Substitutions in a minibinder against a bacterial nucleotidyl transferase domain protein

The target, a bacterial polymerase nucleotidyl transferase domain-containing protein: MKLLEKSNSDRAEKLILNEIKKVVEELVPDSRIVLFGSRARGEATSESDWDILILTDNVTPEFKKKIRAALYEIELEEGIIINSLILTINEWEQGRFYDHPIHERVESEGVVIR

The starting binder, 74 residues long: MKEEIIKELKELIEKFKKNGTVDFDEVLEFFKYFGENLFLLYQIIEDFGGGIDESELARYLIHKLEVRLRRAER

The two are predicted to dock like this:
């Protein structure tokens, strides 16, 4: 993974990512947020989805819905699609996602936003 | 074929707005058509209690399809 400040993201993308970061930070201050998919690879068009991994310590299904509702407001405002995967750090690093193909993709191509 | 998909999608969205219900099998077919990663979609459905809160889930999924419709009409 690489840091956002060292990525080739353009100004418009960085503004959207900062908006996502701000909204998620307010709800989950200790979360890690990683951009993945075509935007992280530098292969995106203006119509490409925003694939976001959110890692946090403990999260209930009800709280995941709250996070997704906040991201939905950004989708409405910006006319974009955000696909979020919201997991605990344990699920990602030692649990059911550790051996999943998406784990290798995100670790290889991911851009850390916070 | 693209025109047919646009028509069918508009009908689905209109039915939801009028009746508050969707056929989730039909919704799933549209997500497949647009190339959505079904793994990520199923994680989202799980977050809505496996569909226990059907109206909230339906509204969320219909929103995603509305964005796709707007892109297809351009």
């Amino acid at each position: 993974m690489k840091l956002l400040e060292k990525s080739n993201s353009d100004r418009a993308e960085k503004l959207i990512l900062n908006e996502i970061k701000k909204v998620v930070e307010e709800l989950v201050p200790d979360s890690r947020i990683v951009l993945f998919g075509s935007r992280a690879r530098g292969e995106a068009t203006s119509e490409s989805d925003w694939d976001i991994l959110i890692l946090t310590d403990n999260v209930t299904p009800e709280f995941k819905k709250k996070i997704r509702a906040a991201l939905y407001e950004i989708e409405l405002e910006e006319g974009i699609i955000i696909n979020s995967l919201i997991l605990t750090i344990n699920e990602w690093e030692q649990g059911r996602f550790y051996d999943h193909p998406i784990h290798e993709r995100v670790e290889s191509e991911g851009v850390v936003i916070r | 074929m693209k025109e047919e998909i646009i028509k069918e999608l508009k009908e689905l969205i209109e039915k939801f707005k009028k009746n508050g219900t969707v056929d989730f099998d039909e919704v799933l077919e549209f997500f497949k058509y647009f190339g959505e990663n079904l793994f990520l979609l199923y994680q989202i459905i799980e977050d809505f209690g496996g569909g226990i809160d059907e109206s909230e889930l339906a509204r969320y999924l219909i929103h995603k399809l509305e964005v796709r419709l707007r892109r297809a009409e351009r």

The site includes a target helix that runs from basic K64, K65 and R68 to Y72, E75 and L76. Alongside lie strand residues I81 to L85, an acidic loop with E47 and D49, and a patch around F97 and H100. The binder meets this surface mainly with its third and fourth helices. All structures and binding effects here are computed, and none has been tested experimentally. Each mutant is compared with its parent, the best design so far.

The first mutant combines F39Y and R74K. Binder F39 rests against target F97 and H100, while R74 pairs with target E47. With these substitutions, the binder is predicted to bind less strongly. It cannot be placed reliably on the target, and neither change can be singled out.

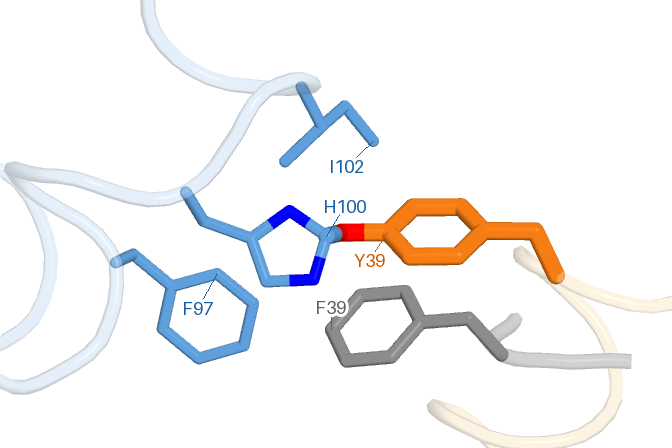
F39Y beside target F97, H100 and I102, with the old side chain gray, the new one orange and target residues blue. The close-ups each come from a single predicted structure, whose polar contacts are dashed; a bond that most other predictions lack is treated as absent in the text.

I44K replaces a third-helix isoleucine that lies against target R68. Set against the parent, its modelled binding is inferior. No dependable complex emerges, but a lysine beside that arginine would plausibly be repelled.

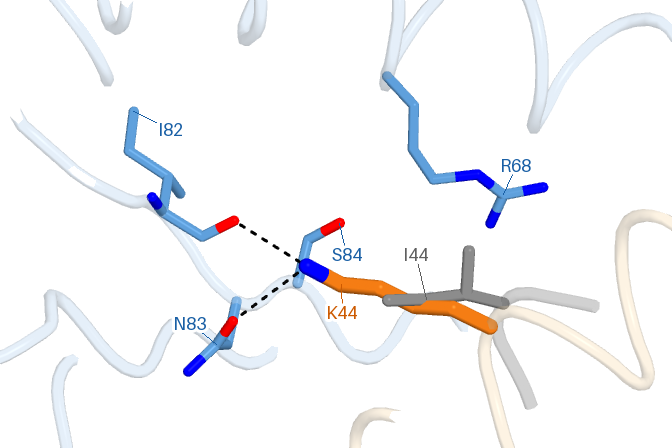
I44K with target R68, I82, N83 and S84.

L40M changes a leucine on the same helix that touches target L85. Following the substitution, predicted binding is essentially unaltered. Methionine also reaches target F36, N83 and S84, but the wider contact brings no evident benefit, and leucine stays.

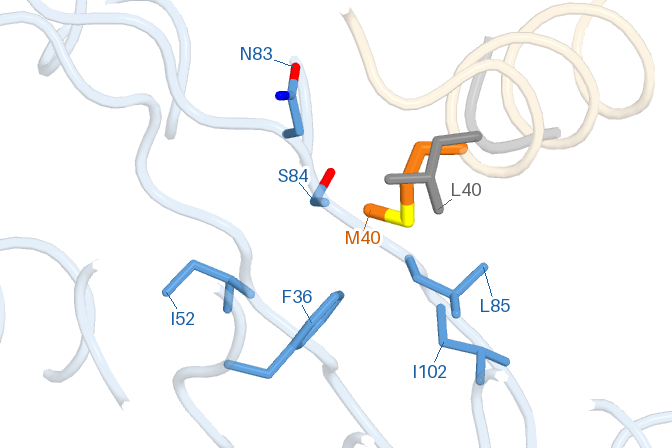
L40M among target F36, N83, S84 and L85.

R59V and K64I alter the fourth helix. Binder R59 grazes target Y72, whereas binder K64 pairs with target E75, lies along I81 and hydrogen-bonds to the I82 backbone. The complex is expected to form far less readily. Its geometry is uncertain, though isoleucine can make neither of the lysine's polar interactions, a likely cost.

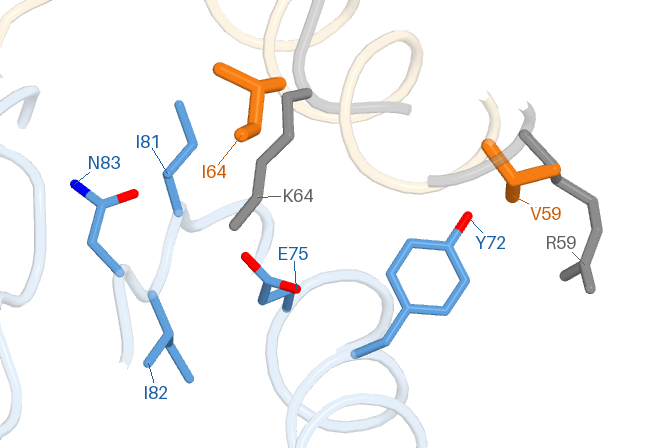
K64I and R59V with target Y72, E75, I81 and I82.

F48Y adds a hydroxyl to a binder ring that leans on target K65. The computed result is about the same binding. Tyrosine keeps that contact, and binder Q43 gains a hydrogen bond to target R96. The hydroxyl seems tolerated but is not carried forward.

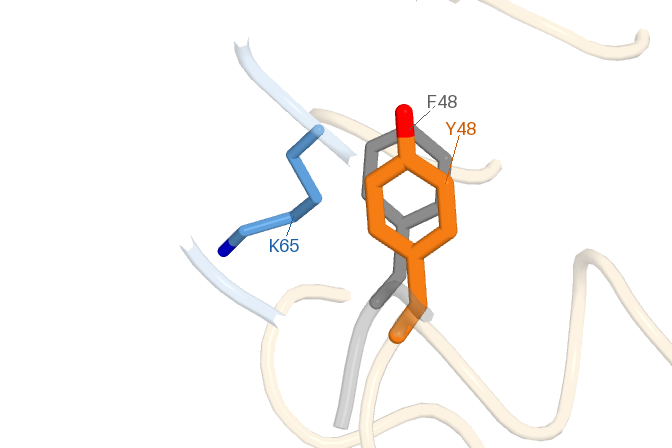
F48Y beside target K65.

L40I moves the branch point of the binder side chain touching target L85. This mutant is predicted to bind about as strongly as the parent. Isoleucine meets target F36 and N83 instead, and binder E36 hydrogen-bonds to that asparagine. It looks like an even trade, and the parent stands.

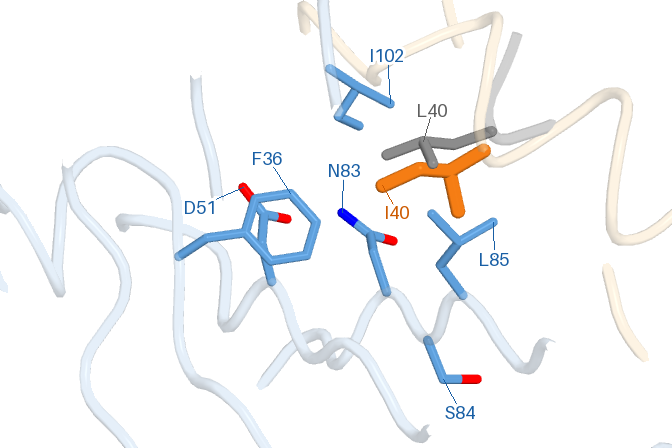
L40I near target F36, N83 and L85.

D47L comes paired with K64I. Binder D47 forms salt bridges with target K64 and R68, while the binder's own K64 engages target E75, I81 and I82. Against the parent, modelled binding is far inferior, with no trustworthy placement. Both mutants containing K64I fare very badly, which implicates the lysine, although losing the aspartate could matter too.

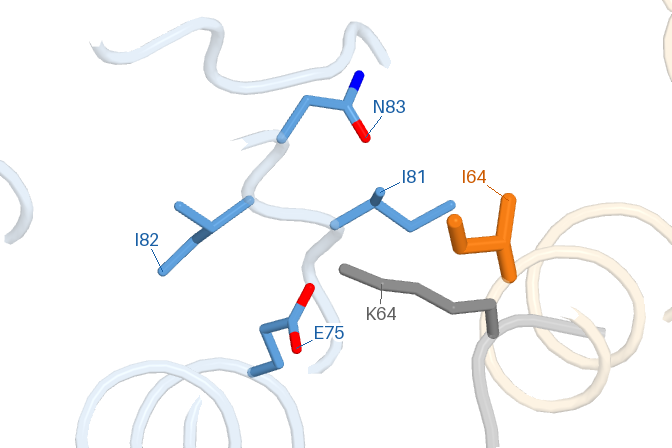
K64I with target E75, I81, I82 and N83.

F39D and L40A replace the binder's hydrophobic contacts with target F97, H100 and L85. Following these changes, predicted binding is reduced. There is no reliable structure to inspect, but a carboxylate and a methyl group would presumably cover this largely nonpolar patch poorly.

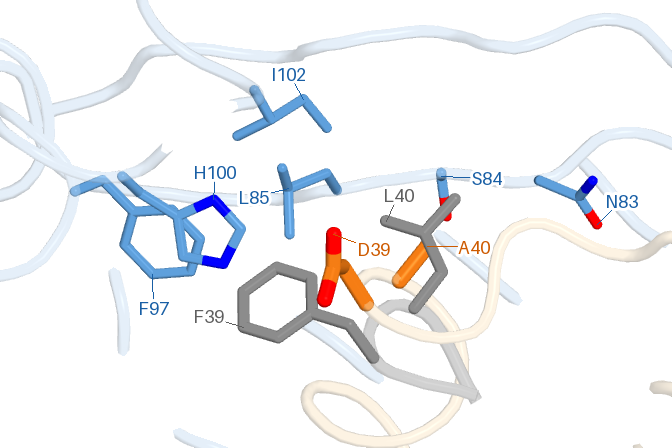
F39D and L40A facing target L85, F97, H100 and I102.

I44L swaps the binder residue against target R68 for its isomer. The complex is expected to form far more readily, and this mutant becomes the parent. Leucine still touches that arginine, which binder D47 now packs against as well. Binder F39 gains target L85, L40 shifts from target L85 to N83, and binder E56 loses its salt bridge to target K65. Leucine suits helices better than beta-branched isoleucine and may let this one settle more snugly.

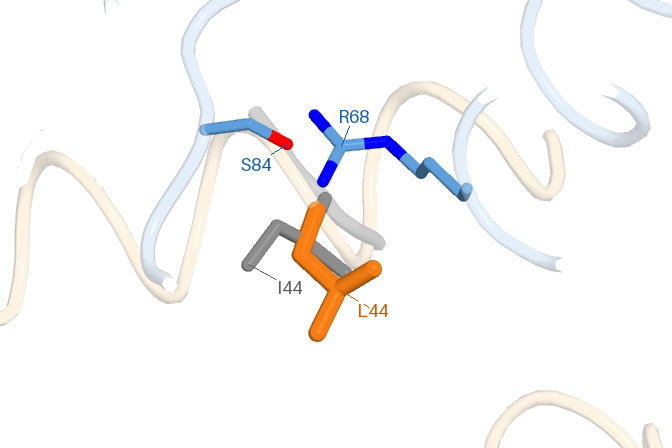
I44L beside target R68 and S84.

Next come L44M and Y60Q. Both old residues touch target R68, and binder Y60 also meets target Y72. Computed binding is tighter, and both substitutions are kept. M44 stays on target R68, while Q60 touches only Y72. Binder H63 gains a hydrogen bond to the target E75 backbone, and binder L40 and K64 release target N83. A flexible methionine and a smaller neighbor may ease crowding around the arginine, but their contributions cannot be separated.

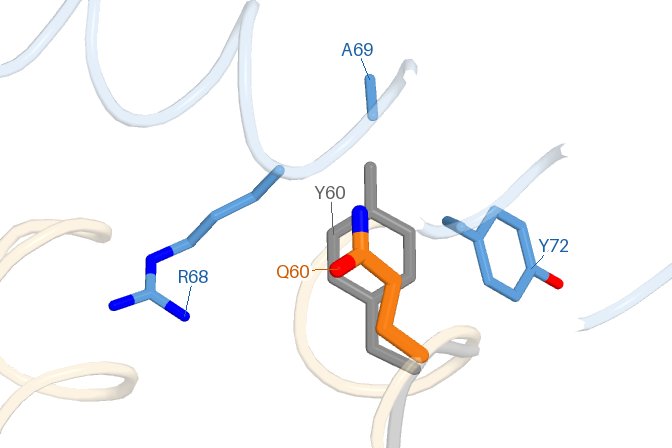
Y60Q with target R68, A69 and Y72.

R68K changes the binder's own R68, which pairs with target D49 and lies against I81. So edited, the binder is predicted to hold on about as strongly. Lysine preserves both interactions, suggesting that either long, positive side chain serves. The parent keeps arginine.

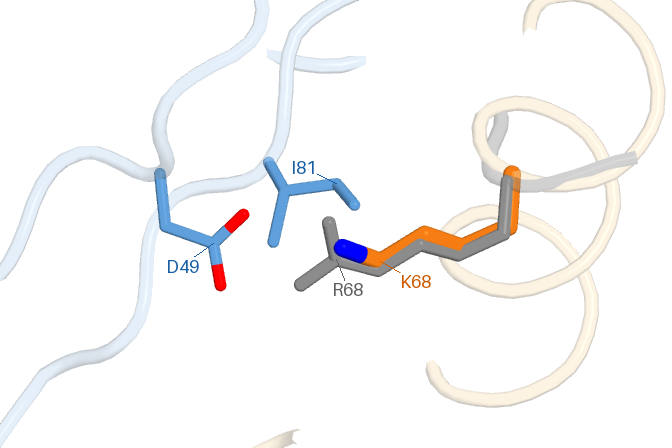
Binder R68K beside target D49 and I81.

G51L and R59E change a loop glycine with no lasting target contact and the arginine that brushes target Y72. Modelled binding is indistinguishable from the parent's, and neither is retained. L51 finds no steady partner, and E59 settles against target Y72. Charge at binder position 59 seems to matter little.

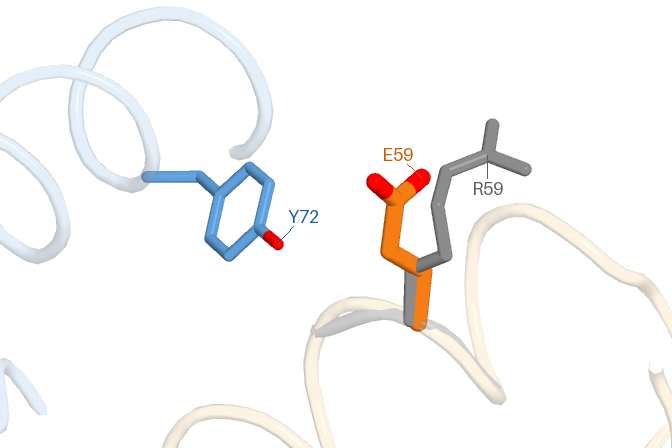
R59E beside target Y72.

F48V and E54D replace the ring now spanning target K65 and R68 and a glutamate with no regular target partner. With these changes, predicted binding is reduced. Valine touches only K65, with which binder D54 forms a salt bridge. Binder D47 loses its packing against target R68, and H63 its hydrogen bond to the target I80 backbone. The new charge pair apparently cannot offset these losses.

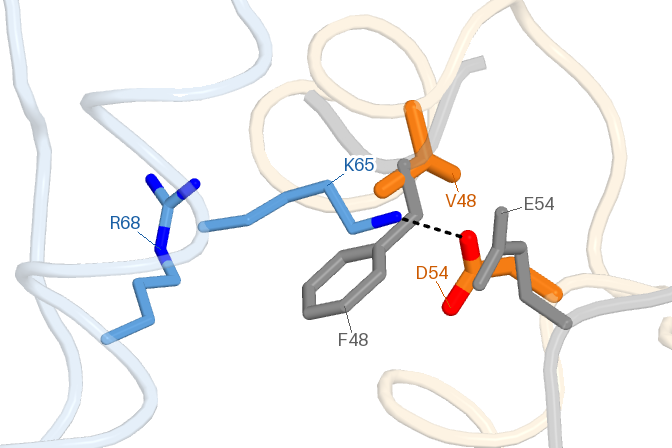
F48V and E54D with target K65 and R68.

M44L and H63Y restore leucine against target R68 and replace a histidine that contacts target Y72, E75 and L76 and hydrogen-bonds to the E75 and I80 backbone. The complex is expected to form about as readily, so the parent stays. Tyrosine keeps those interactions and adds packing against I80, while binder L40 regains target N83. The substitutions could each be neutral, or they could cancel.

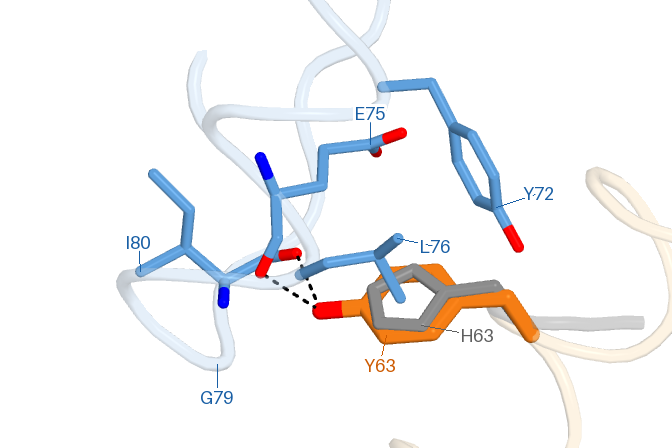
H63Y among target Y72, E75, L76 and I80.

F48W and R59P alter the ring on target K65 and R68 and the arginine skimming target Y72. Computed binding is much weaker. Both new residues keep the same partners, binder D47 loses packing against target R68, and L40 regains target N83. These shifts hardly explain so large a drop. Proline may disrupt the fourth helix, and tryptophan may be too bulky.

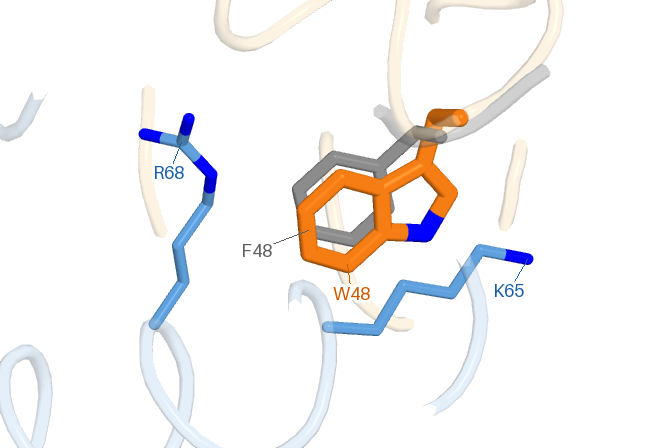
F48W beside target K65 and R68.

V67A and R70K sit late in the fourth helix, where V67 touches target G79 and I81 and R70 has no persistent target contact. This mutant is predicted to bind less strongly. Alanine reaches only I81, K70 remains free, and binder H63 loses its bond to the target E75 backbone. Reduced packing at position 67 is the likelier cause.

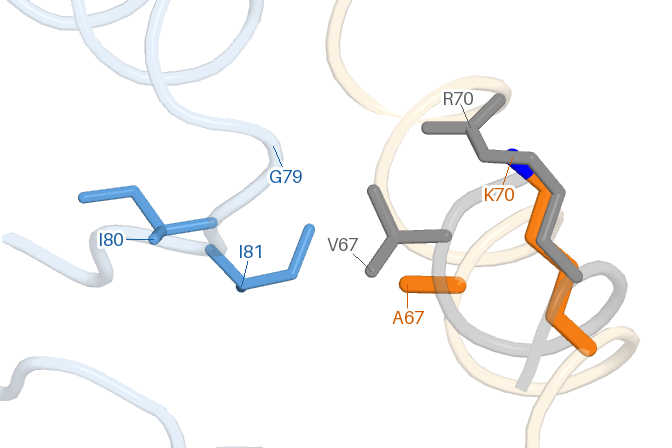
V67A and R70K near target G79, I80 and I81.

M44L, at the contact with target R68, now comes with R70Q, at that same unengaged binder arginine. Compared with the parent, its modelled binding is inferior. Leucine keeps the contact, Q70 finds no stable partner, and binder L40 regains target N83, so the contacts offer no clear explanation. Methionine may suit this background better, or R70 may help indirectly.

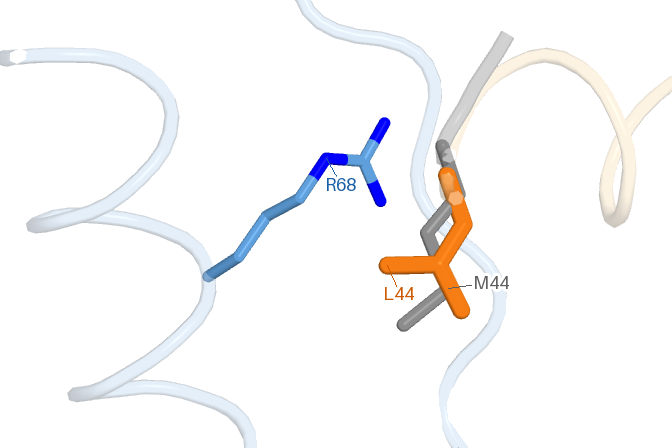
M44L beside target R68.

E36D and H63Y shorten an acidic binder loop residue near target D49 and replace the histidine against target Y72, E75 and L76. Following the pair, predicted binding is enhanced, and both are kept. Tyrosine preserves the packing and both backbone hydrogen bonds, while D36 remains near the like charge. Aspartate might lessen the repulsion, or the larger ring might offer a benefit that M44L previously masked. Neither is tested alone.

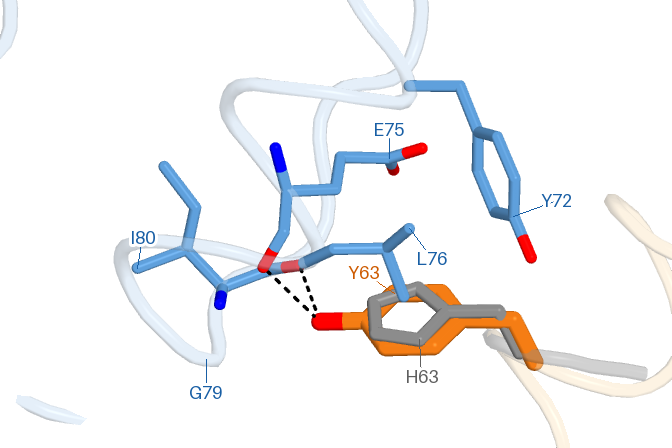
H63Y with target Y72, E75, L76 and I80.

The best design carries E36D, I44M, Y60Q and H63Y, and is predicted to bind far better than the start, with a confidently modelled interface: MKEEIIKELKELIEKFKKNGTVDFDEVLEFFKYFGDNLFLLYQMIEDFGGGIDESELARQLIYKLEVRLRRAER

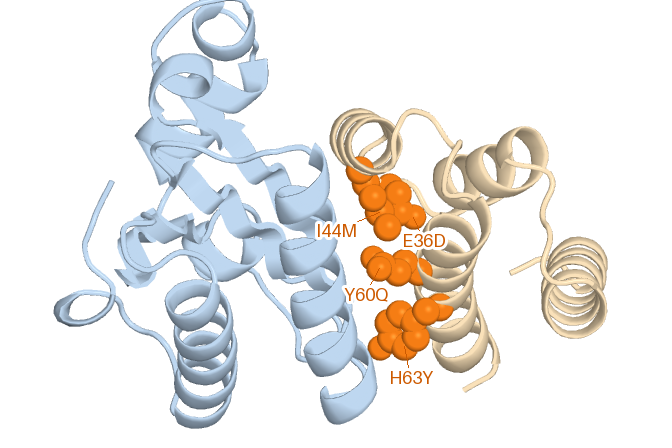
The final complex, with the target pale blue, the binder pale orange and side chains that differ from the start as orange spheres.

On the binder's third helix, the predictions favor nonpolar F39 and L40 against target F36, L85 and F97, an acidic D47 between target K64 and R68, and phenylalanine or tyrosine at 48. Position 44 prefers leucine to isoleucine, and methionine does well alongside Q60. On the fourth helix, they favor a ring that can hydrogen-bond at 63, lysine at 64 for target E75 and the I82 backbone, valine at 67 against target I81, and a positive residue at 68 facing target D49. Binder positions 40 and 68 accept conservative changes.

The same predictions argue against lysine at binder position 44. With less certainty, because the substitutions come in pairs, they also discourage removing the charges at 47 and 64, making 39 more polar, shrinking 48 or 67, and putting tryptophan at 48 or proline within the fourth helix.